# Editing a minibinder against a bacterial phenylacetic acid degradation protein

The target is a bacterial phenylacetic acid degradation protein.

Target sequence: MKPDPVQLLLKRSEKEPFRQFMDLEVLEIKPGNALVAMRFSKKLQNIFGMLHGGAVFSLLDEAFQLACNAHGQVAVAQELTIYYLAPARAGARLLARVSEQHATRKTALYKAKVWEEDSEKMIARASAMAYRKGTDLPFNEKGELINES

Starting binder: SKKEYSEETKKEINKIEKKVKKYLEKKLKKKAEVDYFAYVNKKGNFVIDIDPGGKGLSLSSSILKKLAGAKIKAKTGEEAVEKMKEFFEELLKQ

Modelled complex:
Amino acid sequence: MKPDPVQLLLKRSEKEPFRQFMDLEVLEIKPGNALVAMRFSKKLQNIFGMLHGGAVFSLLDEAFQLACNAHGQVAVAQELTIYYLAPARAGARLLARVSEQHATRKTALYKAKVWEEDSEKMIARASAMAYRKGTDLPFNEKGELINES
Amino acid sequence: SKKEYSEETKKEINKIEKKVKKYLEKKLKKKAEVDYFAYVNKKGNFVIDIDPGGKGLSLSSSILKKLAGAKIKAKTGEEAVEKMKEFFEELLKQ
């Protein structure tokens, strides 16, 4: 009997070093969908004191990896295009939502958006393509990588 | 520290999404797809986030503009679902 891939991902995500580094909050994971939050804290400032575009991308990409892997088979990023639409207010809570638009055996197309929770101002929109490897997720039920060298 | 929803909240979100799915499948049938996602915001409100879906059948550009990025908010899941239904009833009259 296979474990629930959403539960596997939730457990693994709690241990993800990058999520911890970026202080990302995973609110929901479903097959093909994810919602992740991030606060614009001072460590995310660019050289102008504005929210770093890389931080916006990182929030969005976190949601993307969760959405595409929630089907239970390994999927990796093939392409991600982001359009930055507006600056975020310092201290704002930002949400990224990724949703699957179309899927085949080998690929899946996603759309994504990032917005400020309080103002609902749209910060970015994106499209992404995942390559689906067809192998089971390499995590155990404790959220540990399996066969890591 | 960031944490997942409580089990009670997760159950309510799932209930919202099941009701939204059932309503939209009946209301839209195969004419259009709507992308929706339920969550709870920082203020404790249930939110139904809406965008145009992948495809199937097309909707007018005016309807698509009103769908894109729409957010239905309410203090309870039941109220959120009712507001979502009102949103679509009004939207599709045009």

All structures and changes in binding described here come from prediction, not measurement.

## Round 1: E4D

Following E4D, the binder is predicted to bind more weakly, so the starting design remains the running best. Binder Glu4 sits in a loop near the like-charged target Glu14, and aspartate shortens the side chain without removing that repulsion. The contact changes elsewhere look helpful, if anything, so they do not explain the loss.

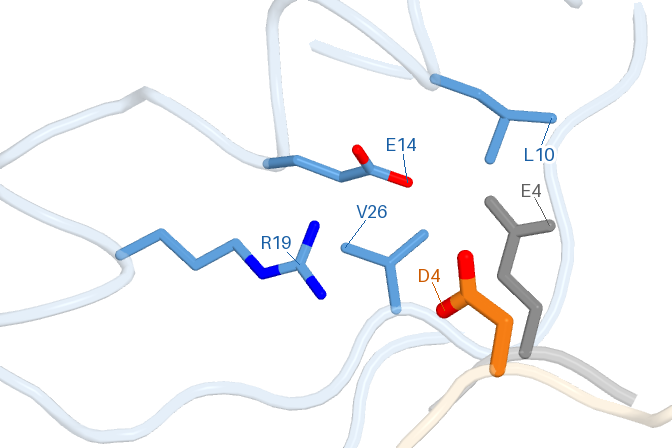
E4D, with the old side chain in gray, the new one in orange, and target Leu10, Glu14, Arg19 and Val26 in blue. Dashes in these pictures mark polar contacts in a single prediction; a bond that most other predictions lack is treated as absent in the text.

## Round 2: L24V

With L24V, predicted binding goes up, and the edit is carried forward. Neither leucine nor valine at this position in the binder's first helix makes lasting contact with the target. Elsewhere, binder Tyr5 gains a main-chain hydrogen bond with target Leu27, and binder Glu4 moves clear of target Glu14. The smaller side chain may act indirectly, by adjusting the binder's own packing.

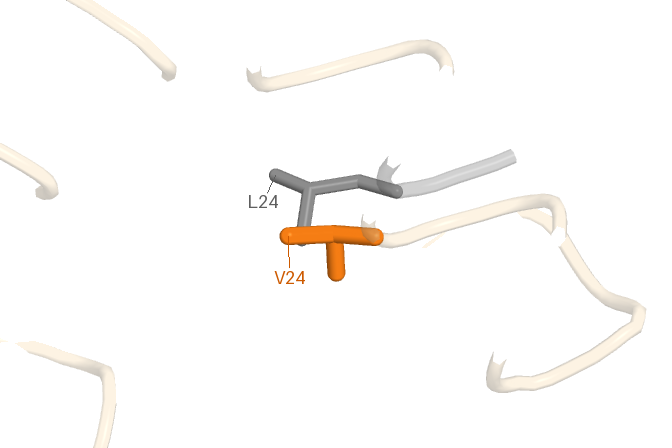
L24V, with the old binder laid onto the new pose and no target residue near enough to draw.

## Round 3: P52E

Computationally, the binder carrying P52E binds far less favorably than the running best, and the edit is dropped. Pro52, in the binder's second strand, makes a backbone hydrogen bond to target Lys111. With glutamate, the binder cannot be placed reliably. An acid might seem suited to this basic patch, but proline's ring may be needed to hold the backbone in shape.

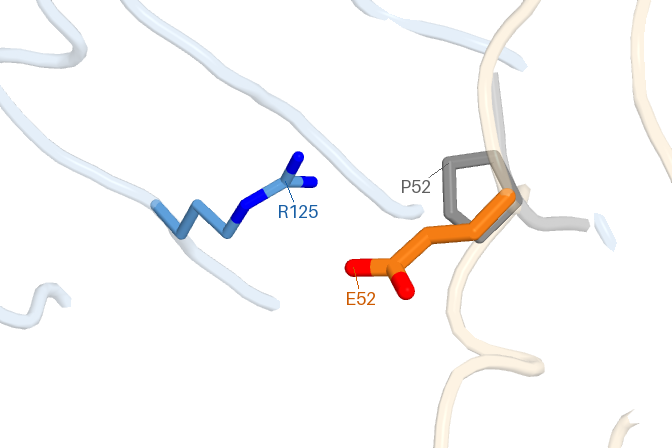
P52E laid onto the earlier design's pose, with target Arg125.

## Round 4: A38D

Following A38D, the binder is expected to bind much more weakly, so alanine stays. Ala38, in the binder's first strand, hydrogen-bonds through its backbone to target Arg97, while the variant finds no convincing docking position. Side chains alternate along a strand and both neighbors face the target, so the new charge probably points into the binder's own core.

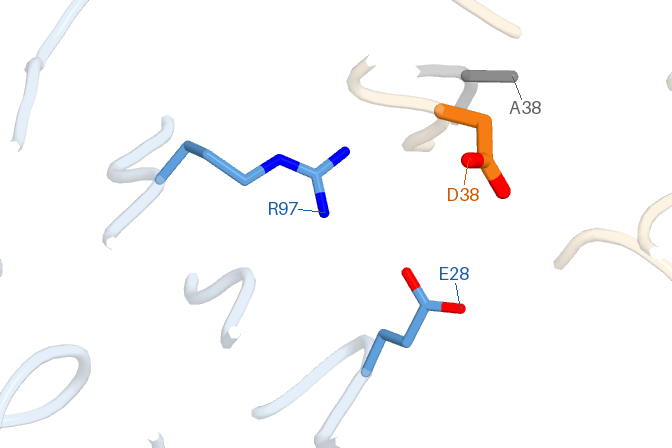
A38D superposed on the earlier pose, with target Glu28 and Arg97.

## Round 5: K42R+D51G

With K42R+D51G, modelled binding falls sharply, and neither edit is kept. Binder Lys42, in a loop, lies against the like-charged target Arg93, and arginine retains that charge. Binder Asp51, in the second strand, forms salt bridges with target Lys111, Lys113 and Arg125, which glycine cannot do. Losing the acid is a plausible cause, but the edits come together and the resulting complex is too uncertain to read.

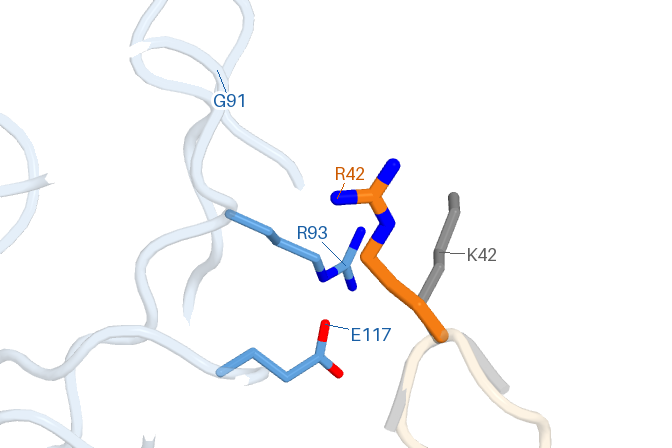
K42R, with target Gly91, Arg93 and Glu117.

## Round 6: F37M

Computationally, the binder carrying F37M binds more favorably than the running best and takes its place. Phe37, in the binder's first strand, rests against target Arg97 and Ser99. With methionine the pose shifts, and the side chain lies across target Glu28, Lys30, Asn33, Ala34, Leu35 and Arg97. Binder Asp35 also gains a hydrogen bond to target Ser99, and the backbone of binder Tyr36 gains one to target Lys30, although binder Tyr5 loses its bond to target Leu27. A flexible nonpolar chain probably follows this surface better than a rigid ring.

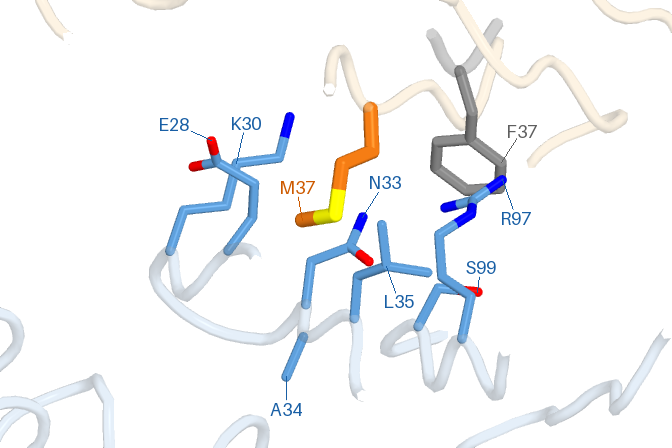
F37M, with target Glu28, Lys30, Asn33, Ala34, Leu35, Arg97 and Ser99.

## Round 7: D49N+G53D

Following D49N+G53D, predicted binding is far weaker, and both edits are discarded. Asp49, in the binder's second strand, pairs with target Arg97 and Lys113, while binder Gly53, in a loop, only grazes target Gln101. The variant has no well-defined binding mode. Asparagine removes the charge behind those salt bridges, and replacing glycine may strain the loop, so either edit could be responsible.

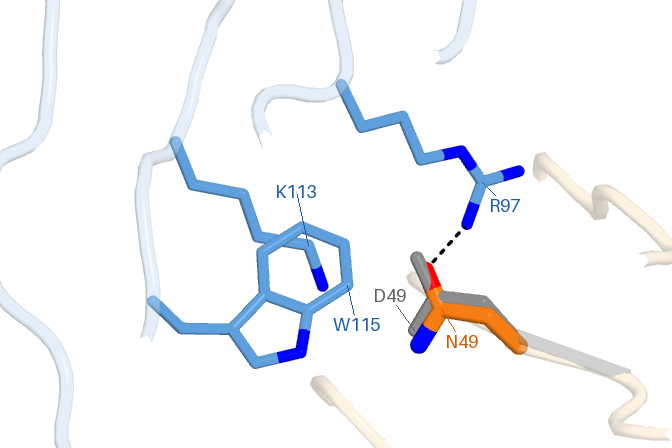
D49N, with target Arg97, Lys113 and Trp115.

## Round 8: D51Q

With D51Q, computed binding drops steeply, and the running best stands. Binder Asp51 now forms salt bridges with target Arg97 and Lys113 and leans on target Lys111. Glutamine can still hydrogen-bond, but it is longer and neutral, and no dependable complex emerges. This single edit suggests that a short acid matters here, consistent with the glycine in round 5.

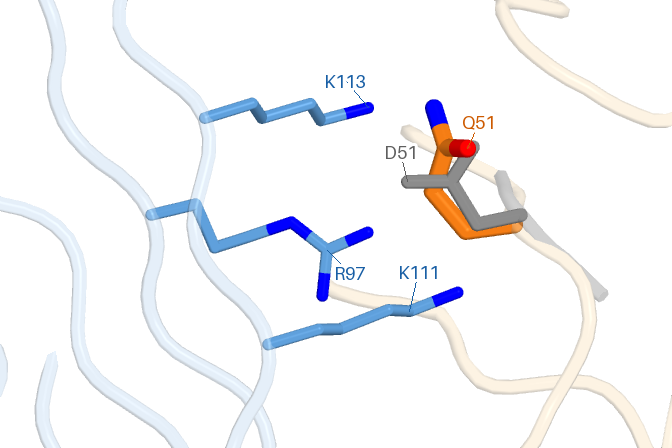
D51Q laid onto the earlier pose, with target Arg97, Lys111 and Lys113.

## Round 9: Y5A+K42A

Computationally, the binder carrying Y5A+K42A binds more favorably and becomes the running best. Binder Tyr5, in a loop, by now only brushes target Leu27 and Glu28, so alanine gives up little. Binder Ala42 keeps the contact with target Arg93 and the backbone hydrogen bond to target Glu117, while shedding the positive charge beside that arginine. The repulsion between binder Glu4 and target Glu14, which returned in round 6, also disappears. Relief of like charges is a reasonable explanation, though neither edit can be credited alone.

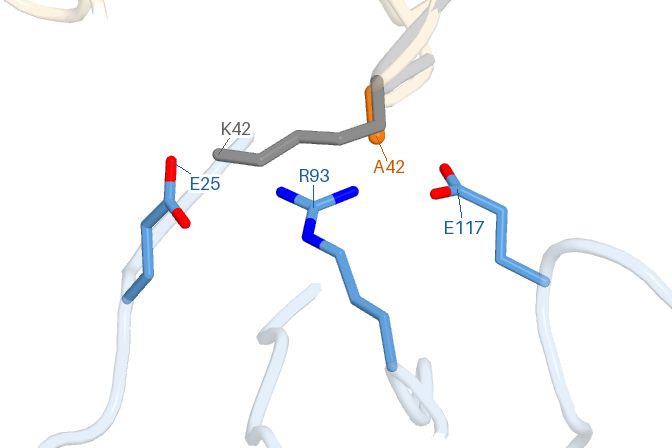
K42A, with target Glu25, Arg93 and Glu117.

## Round 10: D49Y

Following D49Y, the binder is predicted to bind much more weakly, so aspartate is retained. A bulky, neutral ring replaces the carboxylate that pairs with target Arg97 and Lys113, and the binder's placement becomes uncertain. Both tyrosine here and asparagine in round 7 remove the charge, which points to a need for the acid, although crowding may contribute.

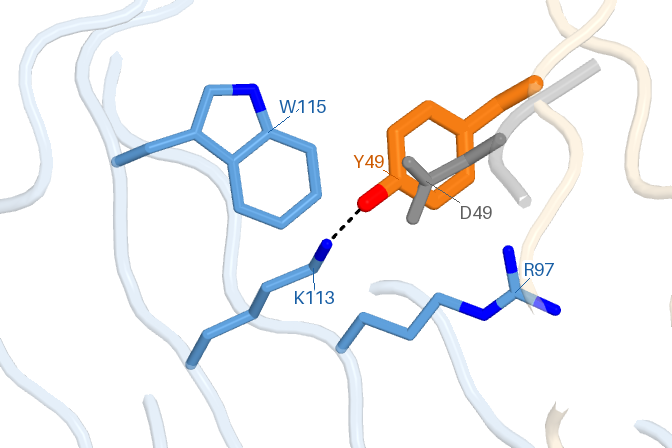
D49Y, with target Arg97, Lys113 and Trp115.

## Round 11: I13H

With I13H, modelled binding goes down a long way, and the edit is set aside. Ile13, in the binder's first helix, sits against target Glu28, which histidine scarcely reaches. Binder Tyr36 and Asp49 gain backbone hydrogen bonds to target Arg97, so the contacts do not readily explain so large a loss. The polar ring may disturb how the helix packs within the binder.

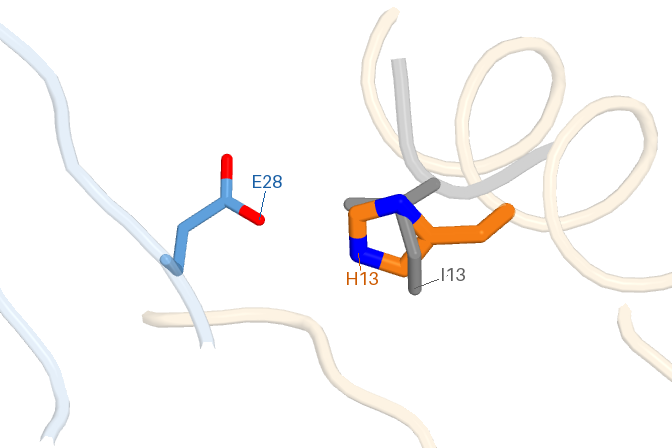
I13H, with target Glu28.

## Round 12: K10I+K71V

Computationally, the binder carrying K10I+K71V binds far less favorably than the running best, and both lysines stay. Binder Lys10, in the first helix, has no persistent target contact. Binder Lys71, in the third strand, lies near the like-charged target Lys113 but also against target Trp115 and Glu120. Valine would remove the repulsion, yet is probably too short to keep that packing. The variant does not dock convincingly, and the two effects cannot be separated.

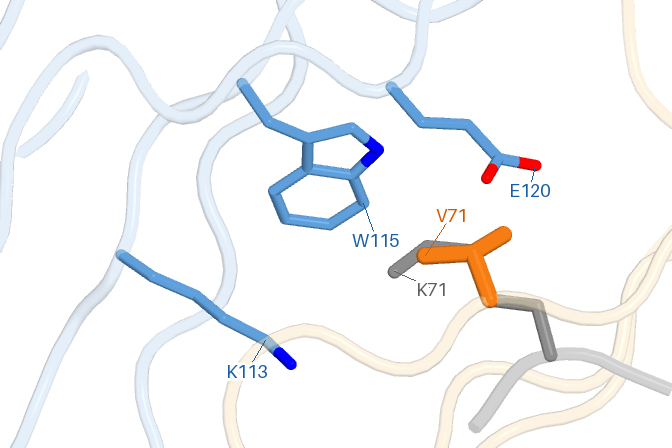
K71V, with target Lys113, Trp115 and Glu120.

## Round 13: M37N

Following M37N, binding is expected to be far weaker, so methionine remains. Binder Met37 spans the patch around target Leu35, whereas the asparagine variant has no clear position on the target. With phenylalanine workable and methionine preferred, this site appears to need nonpolar surface and reach, both of which a short amide lacks.

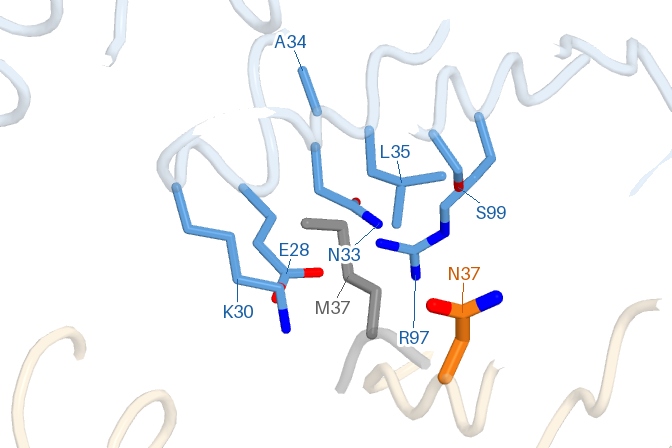
M37N, with target Glu28, Lys30, Asn33, Ala34, Leu35, Arg97 and Ser99.

## Round 14: E17Y

With E17Y, predicted binding falls heavily, and the edit is not kept. Glu17, in the binder's first helix, lies along target Lys30 and forms a salt bridge with it. Tyrosine could rest against a lysine but cannot balance its charge, which may be why no reliable complex is found.

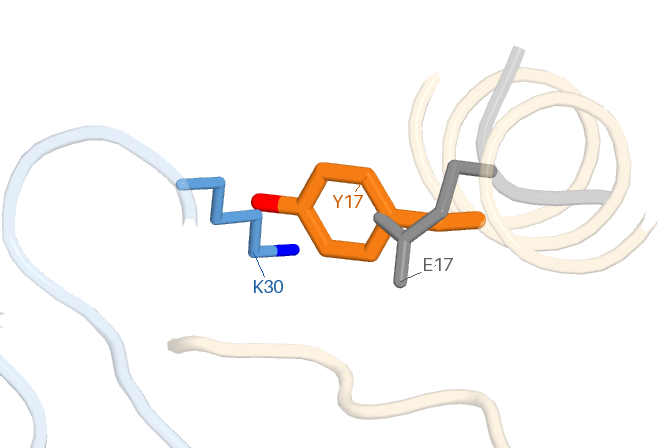
E17Y superposed on the earlier pose, with target Lys30.

## Round 15: Y39A

Computationally, the binder carrying Y39A binds much less favorably, leaving the running best unchanged. Tyr39, in the binder's first strand, covers target Leu35 and Leu95. With alanine the binding mode is unresolved, probably because a methyl group cannot cover this hydrophobic patch.

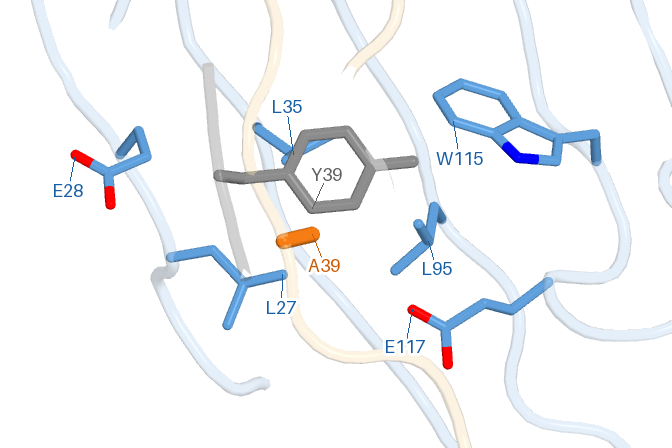
Y39A laid onto the earlier pose, with target residues including Leu35, Leu95 and Trp115.

## The final design and what the target wants

The best design overall comes from round 9 and carries Y5A+L24V+F37M+K42A. It is predicted to bind far better than the starting binder, with a confidently modelled interface.

Final binder: SKKEASEETKKEINKIEKKVKKYVEKKLKKKAEVDYMAYVNAKGNFVIDIDPGGKGLSLSSSILKKLAGAKIKAKTGEEAVEKMKEFFEELLKQ

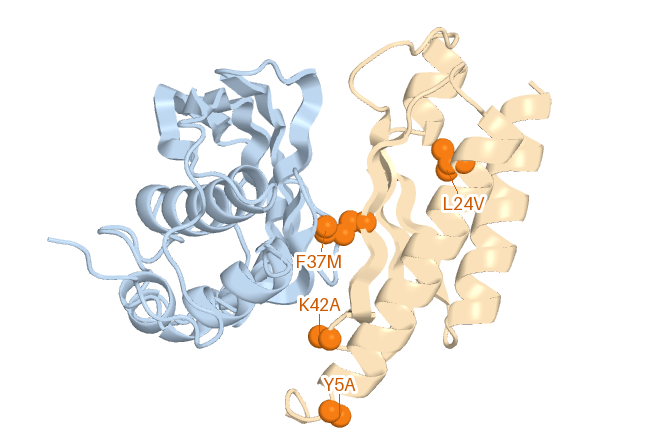
The whole final complex, with the target in pale blue, the binder in pale orange, and the side chains that differ from the start as orange spheres.

The predictions favor a binder that covers the exposed leucines on the target's strands. That calls for a long, flexible, nonpolar side chain at binder position 37, against target Leu35, and a large one such as tyrosine at position 39, over target Leu35 and Leu95. Nearby, binder position 13 does better with isoleucine than with histidine.

Around this patch, the predictions favor acids facing the target's basic residues: binder Asp49 and Asp51 against target Arg97 and Lys113, and binder Glu17 against target Lys30. Binder Asp35 also pairs with target Arg97 and Lys111, and binder Lys73 with target Glu120, though neither position is tested. Paired edits suggest, less firmly, a small neutral residue at binder position 42, beside target Arg93, and a long side chain at position 71, against target Trp115.

Binder Val24, Ala38 and Pro52 are also preferred, probably for the shape they give the binder. The changes to avoid are neutralizing the salt-bridging acids, trimming the side chains that cover the leucines, and putting an acid at binder position 38 or 52, where the contact runs through the backbone.